# Mutating an antibody Fv against acylphosphatase

Target, acylphosphatase: MKRVRVKIFGRVQGVFFRYNTRKIAERLGVKGWIRNCEDGSVEAVFEGEDKAVDKIIKWCHKGPSLAKVEKVDVEEEIYRGEFKDFRIVY

Starting Fv: VH: EVQLVESGGGLVQPGGSLRLSCAASGFTISKYMMHWVRQAPGKGLEWVASISLANGYTYYADSVKGRFTISADTSKNTAYLQMNSLRAEDTAVYYCARFLVTPEGGYPRSYWGQGTLVTVSS VL: DIQMTQSPSSLSASVGDRVTITCRASQSDIDDLAWYQQKPGKAPKLLIYSYSNLASGVPSRFSGSRSGTDFTLTISSLQPEDFATYYCQQKEFYPYTFGEGTKVEIK

Co-folded model of the target and the binder:
Amino acid sequence: MKRVRVKIFGRVQGVFFRYNTRKIAERLGVKGWIRNCEDGSVEAVFEGEDKAVDKIIKWCHKGPSLAKVEKVDVEEEIYRGEFKDFRIVY
Amino acid sequence: EVQLVESGGGLVQPGGSLRLSCAASGFTISKYMMHWVRQAPGKGLEWVASISLANGYTYYADSVKGRFTISADTSKNTAYLQMNSLRAEDTAVYYCARFLVTPEGGYPRSYWGQGTLVTVSS
Amino acid sequence: DIQMTQSPSSLSASVGDRVTITCRASQSDIDDLAWYQQKPGKAPKLLIYSYSNLASGVPSRFSGSRSGTDFTLTISSLQPEDFATYYCQQKEFYPYTFGEGTKVEIK
């Protein structure tokens, strides 16, 4: 089990990034949240099994087909087990 | 306090050009997305363009792509909309906006300028 | 592009009436939907973000909900200051499209 925070930079808003990340998180059993930031980036927190979290981080480097991901900043955090689903937040 | 003030509207002939300005105060435009939205007389709202200086990306409605350019000058804290090859259907009030802003310790809101009228008529 | 079909285009109501306005999205998976109020000669004012959350300073008589691709703005008891035009906007996929608007008039 691990927890990470990511910040995703590029052409990443308005391309269904949040929707697609939620669908992948649900398939992988990853919990947490994702949001559009006011600076045009996307921020997420992922909690789950180590391999599942690694898979969704790898996907974040690519994104949906219309996204252009320039950078993904990843920060490990202490696992808390605090989420029961994966949500889009604001 | 956050404030947005548009200027640069006026009467122009078809095929002409105008540059709209959105002077910002109370925040630094380099850190936030900025949007242009227009409203033709008696009609609804239409999104026109967006800019993220932090990410280096611009976005345009298909109706204006190739004719309009959104930009910003961080030294003047001002966003711009350069409008070229203007058409009658570009006649509208043009607003600049920040769509969803969460102030520290507060609840989300939007910020809009007062709008500037562009009239394209022969 | 995602179309937002807003209905009705106008309605007449009395102070105290319950008013509902609907936007239908042309596709599923829209969560980032906003509602705006606009009075003549003024810029739009945000009422609802993320289809159901009240923006700053918005009275509790306003509420928003979603059922599938249908989004509803409800005014539970219409007040004199609520006579305006209302717009939905989706911010899920560029272009960020608005509904056509609903004009709420005094009966």

The site spanned a target loop around Gly14 and Phe16, a helix bearing Arg18, Tyr19 and Arg22, strand residues such as Gly10, Arg11 and Glu70, the Glu38–Gly40 turn, and the tail ending in Tyr90. Antibody residues are marked VH or VL and numbered sequentially along each chain, not by an antibody scheme.

All structures and binding effects here were computed, not measured. Each mutant was built on and compared with the working design, meaning the best one up to that point.

## 1. VH Y57S

Predicted affinity fell sharply. VH Tyr57 in CDR-H2 had rested against the target's Gly10, Arg11 and Glu70 and hydrogen-bonded to Glu70, whereas the serine mutant could not be placed reliably. Serine keeps a hydroxyl but probably lacks both the reach and the broad ring surface needed here. The starting Fv remained the working design.

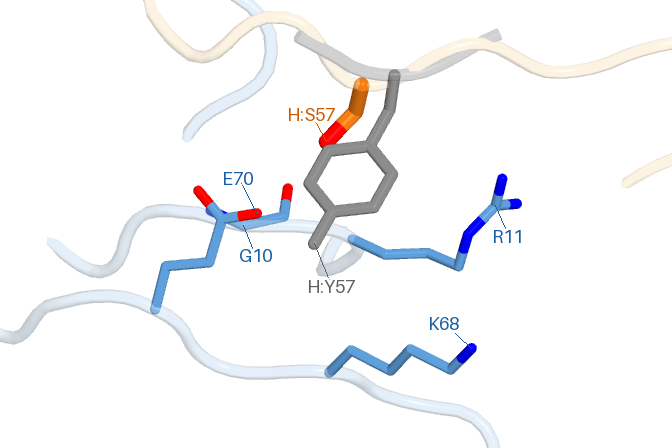
VH Y57S beside target Gly10, Arg11, Lys68 and Glu70, with the old side chain gray, the new one orange and the target's residues blue. Here and below, any dashes link polar atoms that lie close in one sampled model; a bond that most other predictions lack is treated as absent in the text.

## 2. VL S50Q + K91R

The modelled interaction got weaker. VL Ser50 had touched the target's Tyr90, but glutamine only grazed Ile88, Val89 and Tyr90. VL Lys91 had hydrogen-bonded through its backbone to target Arg18, which the new arginine scarcely reached. Contacts from VH Val101, VL Asp32 and VL Tyr96 also disappeared. The interface seemed to loosen, though neither mutation could be blamed alone, and both were dropped.

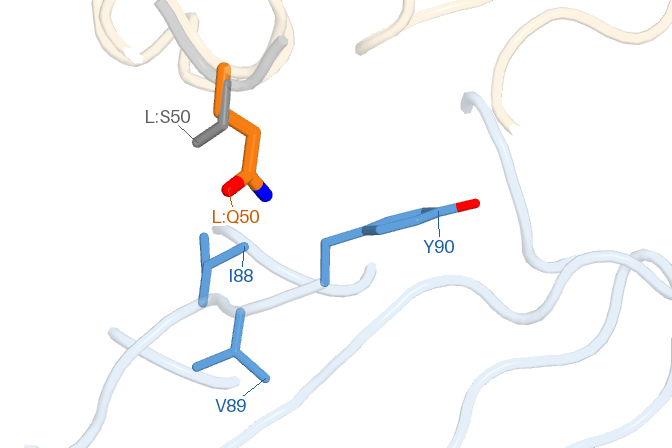
VL S50Q with target Ile88, Val89 and Tyr90.

## 3. VL F93D

Computed binding went down steeply, and the mutation was discarded. VL Phe93 in CDR-L3 had nestled against the target's Val15, Phe16 and Leu66; with aspartate, no dependable complex emerged. A carboxylate on this greasy patch would likely shed water without finding a compensating partner.

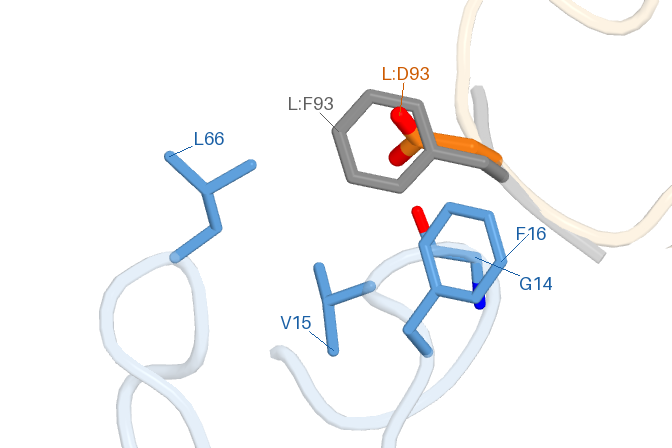
VL F93D near target Gly14, Val15, Phe16 and Leu66.

## 4. VH S52N

This mutation was expected to reduce affinity greatly and was not kept. VH Ser52 in CDR-H2 had hydrogen-bonded to the backbone of target Asp39, while the asparagine mutant's binding position was uncertain. Asparagine can form hydrogen bonds too, so the loss may reflect a need for serine's particular geometry against this turn.

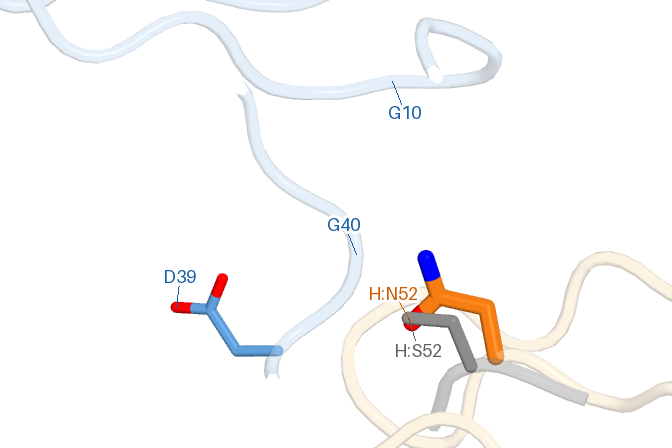
VH S52N with target Gly10, Asp39 and Gly40.

## 5. VH A54K + VL D29N

Predicted affinity rose, and this mutant became the working design. VH Ala54 had touched target Asp39; lysine kept that contact and extended to Phe9, while neighbouring VH Asn55 settled closer against target Gly10. VL Asn29 still leaned on target Tyr19 but, in this model, lacked the hydrogen bond that aspartate had made.

A positive charge beside Asp39 plausibly helped, and later models showed a salt bridge there. Still, the mutations arrived together, so neither can take the credit alone.

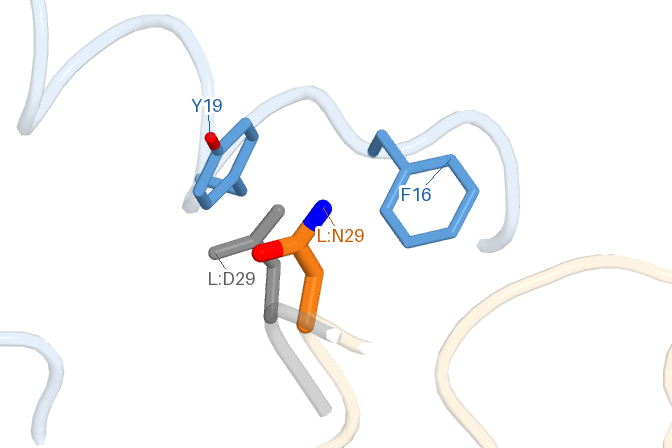
VL D29N beside target Phe16 and Tyr19.

## 6. VL F93V

The modelled interaction got stronger, so valine was carried forward. Where phenylalanine had met the target's Val15, Phe16 and Leu66, VL Val93 sat against Gly14 and Phe16. Elsewhere, VH Lys54 lost touch with target Phe9.

The contacts alone do not explain the gain. Together with the aspartate result, it suggests that this position prefers a nonpolar side chain but needs no aromatic ring.

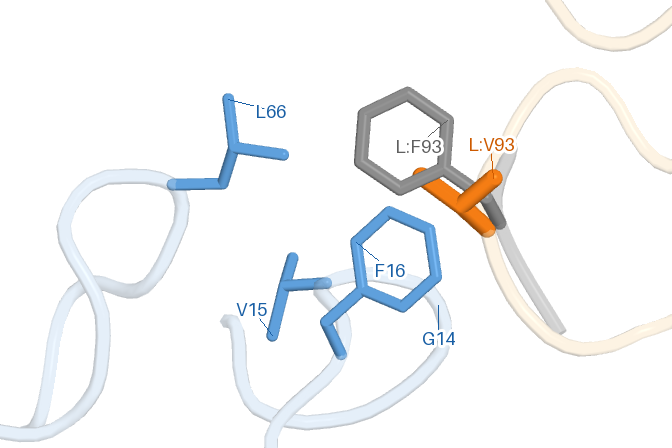
VL F93V with target Gly14, Val15, Phe16 and Leu66.

## 7. VH T102S

Computed binding stayed about the same, and threonine was retained. Both residues at this CDR-H3 position hydrogen-bonded to target Glu38 through their own backbone, which probably explains why removing a side-chain methyl mattered so little.

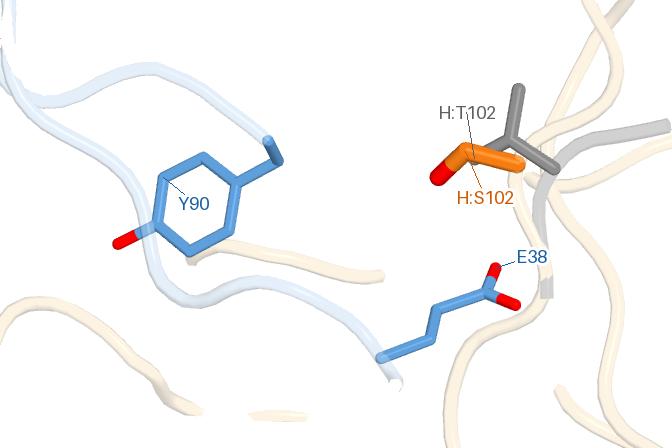
VH T102S near target Glu38 and Tyr90.

## 8. VL S50L

Predicted affinity was higher, and leucine joined the working design. Serine in CDR-L2 had contacted only the target's Tyr90, whereas leucine covered Val89 as well, and VL Asp31 gained contact with target Ile88.

Extra nonpolar surface against this hydrophobic tail apparently outweighed some losses: VH Asn55 gave up hydrogen bonds to the backbone of target Asp39 and Gly40, and VL Asp32 parted from Tyr90.

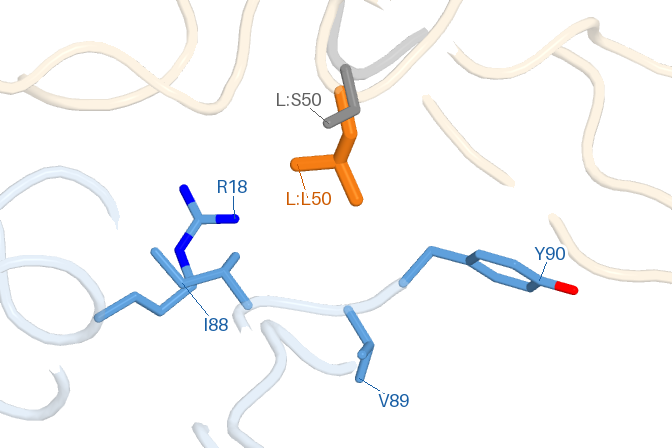
VL S50L with target Arg18, Ile88, Val89 and Tyr90.

## 9. VH T102K

Predicted affinity hardly moved, so threonine stayed. Lysine preserved the backbone hydrogen bond to target Glu38, added another to Tyr90 and lay against that residue. VH Val101 also regained contact with Glu38. These additions brought no clear benefit, again suggesting that the backbone matters more than the side chain here.

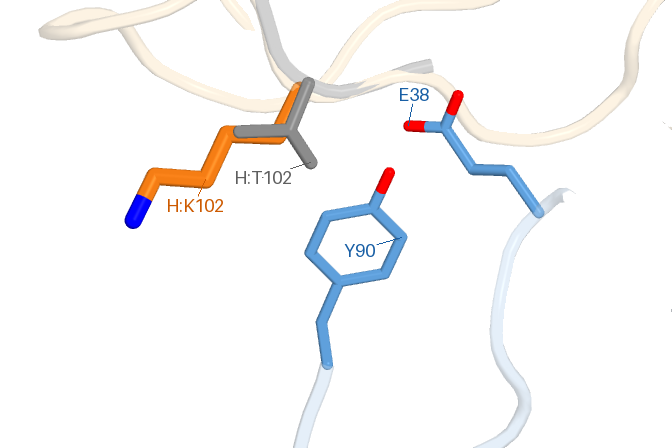
VH T102K beside target Glu38 and Tyr90.

## 10. VH V101T + VL E92Q

The modelled interaction was essentially unchanged, and the pair was left out. VH Val101 had only brushed target Glu38, while threonine hydrogen-bonded to it. VL Gln92 kept glutamate's contact with target Phe16 but lost its salt bridge to Arg18. A gain may have cancelled a loss, or both may have been minor; the pair cannot distinguish these readings.

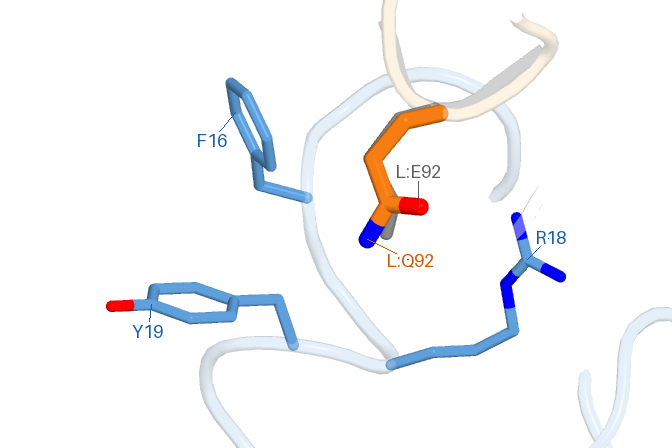
VL E92Q with target Phe16, Arg18 and Tyr19.

## 11. VH S52R

Computed binding went down, leaving serine in place. Arginine kept the hydrogen bond to target Asp39's backbone and added contact with Gly40, while VH Val101 gained interactions with target Glu38 and Tyr90. However, VH Lys54 lost its contact and salt bridge with Asp39, and VH Asn55 lost its hydrogen bond to target Gly10's backbone.

Arginine seemingly disturbed its CDR-H2 neighbours. The smaller asparagine had cost more in its own trial, so fit probably matters beyond bulk alone.

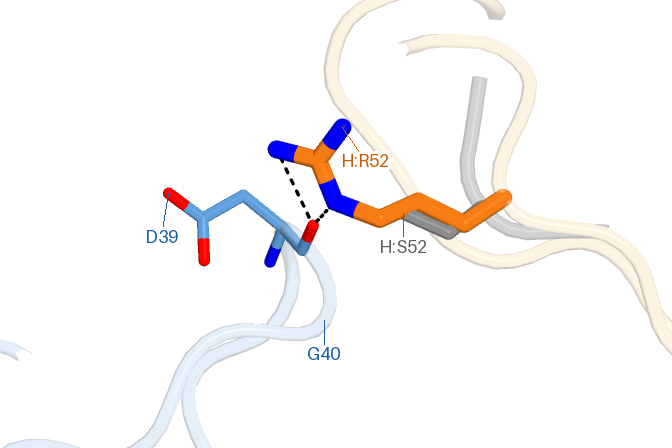
VH S52R against target Asp39 and Gly40.

## 12. VL L50D + E92Y

Predicted affinity was far lower, and both mutations were rejected. VL Leu50 had covered the target's Val89 and Tyr90, and VL Glu92 had touched Phe16 and paired with Arg18. The mutant gave no trustworthy binding arrangement. Charge against the hydrophobic tail, or a bulky ring replacing Arg18's partner, could each have hurt, but their effects were not separated.

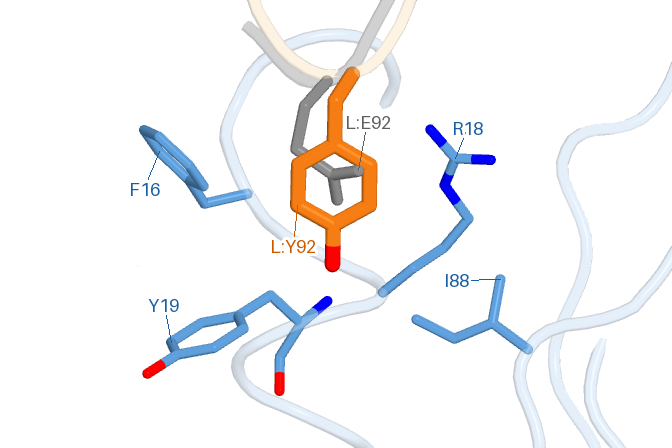
VL E92Y near target Phe16, Arg18, Tyr19 and Ile88.

## 13. VL D32Y

The modelled interaction got much weaker, so aspartate was kept. VL Asp32 in CDR-L1 had formed a salt bridge with target Arg18. Tyrosine touched Arg18, Asn36 and Ile88, hydrogen-bonding to Arg18 and to the backbone of Asn36 and Val89.

Yet the salt bridge was gone, along with VL Lys91's backbone hydrogen bond to Arg18 and VH Lys54's salt bridge to target Asp39. Broader contact apparently could not replace the charge pairing.

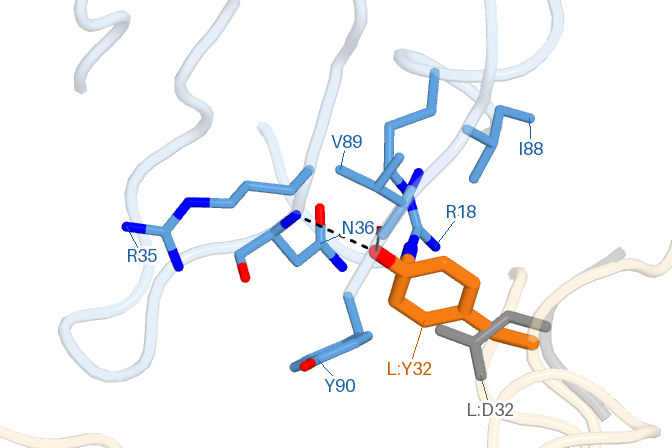
VL D32Y among target Arg18, Arg35, Asn36, Ile88, Val89 and Tyr90.

## 14. VL Y49W

Computed binding held roughly level, and tyrosine remained. At this framework position, either ring rested against target Tyr90. With tryptophan, VL Asp32 also touched and hydrogen-bonded to Tyr90, and VL Leu50 reached target Ile88. The larger ring seemed to be accommodated without offering any real advantage.

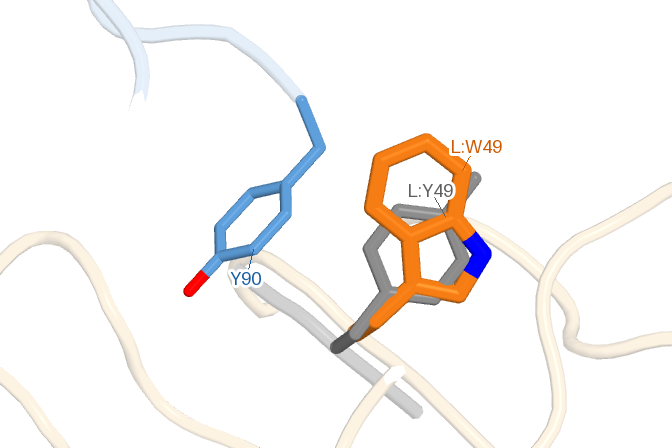
VL Y49W beside target Tyr90.

## 15. VL D32L

Predicted affinity fell a long way, and leucine was not adopted. It contacted the target's Arg18 and Tyr90 but could not reproduce aspartate's salt bridge. VL Leu50 gained contact with target Ile88, while VL Tyr96 lost target Gly14 and VL Lys91 again lost its backbone hydrogen bond to Arg18.

Since tyrosine and leucine shared the same losses at Arg18, aspartate probably both balances that charge and holds the arginine in position.

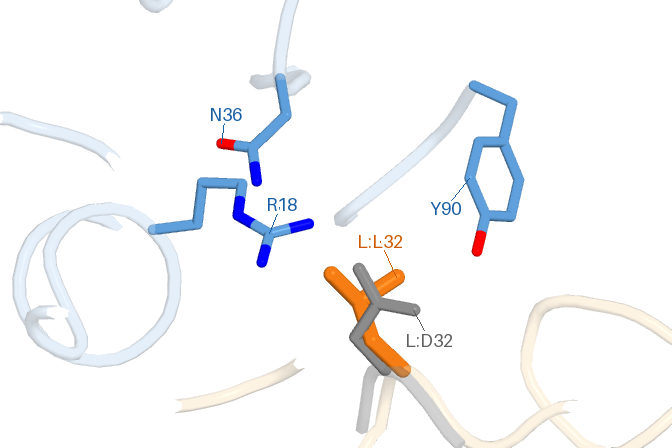
VL D32L with target Arg18, Asn36 and Tyr90.

## The best design and what this target wants

The best design was mutant 8, carrying VH A54K and VL D29N + S50L + F93V. Its predicted affinity was far higher than the starting Fv's, and its interface was modelled with confidence.

Final Fv: VH: EVQLVESGGGLVQPGGSLRLSCAASGFTISKYMMHWVRQAPGKGLEWVASISLKNGYTYYADSVKGRFTISADTSKNTAYLQMNSLRAEDTAVYYCARFLVTPEGGYPRSYWGQGTLVTVSS VL: DIQMTQSPSSLSASVGDRVTITCRASQSNIDDLAWYQQKPGKAPKLLIYLYSNLASGVPSRFSGSRSGTDFTLTISSLQPEDFATYYCQQKEVYPYTFGEGTKVEIK

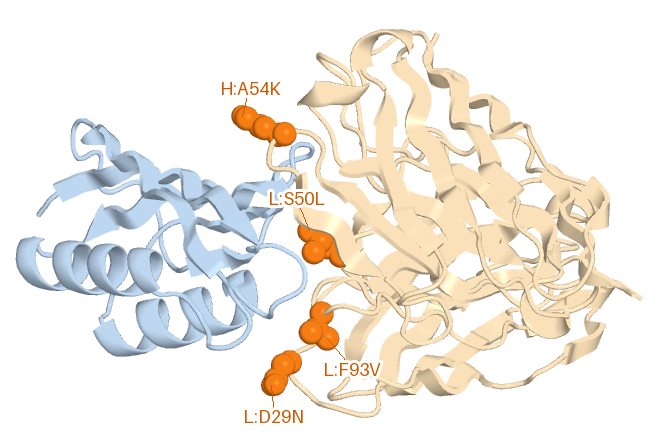
The final complex, with the target pale blue, the binder pale orange and side chains that differ from the start shown as orange spheres.

The predictions favored keeping VL Asp32 opposite target Arg18, VH Tyr57 across Gly10, Arg11 and Glu70, and VH Ser52 against the backbone of Asp39. They also favored aliphatic side chains on the target's nonpolar patches: VL Leu50 against Val89 and Tyr90, and VL Val93 against Gly14 and Phe16.

VH Lys54 and VL Asn29 were favored only as a pair. In the final model, the lysine paired with target Asp39 despite lying near the like-charged Lys7, and the asparagine touched Phe16 and hydrogen-bonded to Tyr19. Salt bridges from VH Arg98 to target Glu38 and from VL Asp31 to target Arg22 were also present but never tested. VH position 102 accepted serine or lysine, and VL position 49 accepted tryptophan.

The predictions argued against putting aspartate on the nonpolar patches, shrinking VH Tyr57, enlarging VH Ser52, or trading the charge of VL Asp32 for extra contact. This target appeared to want a binder that keeps those polar anchors intact and fits nonpolar side chains against its hydrophobic loop and tail.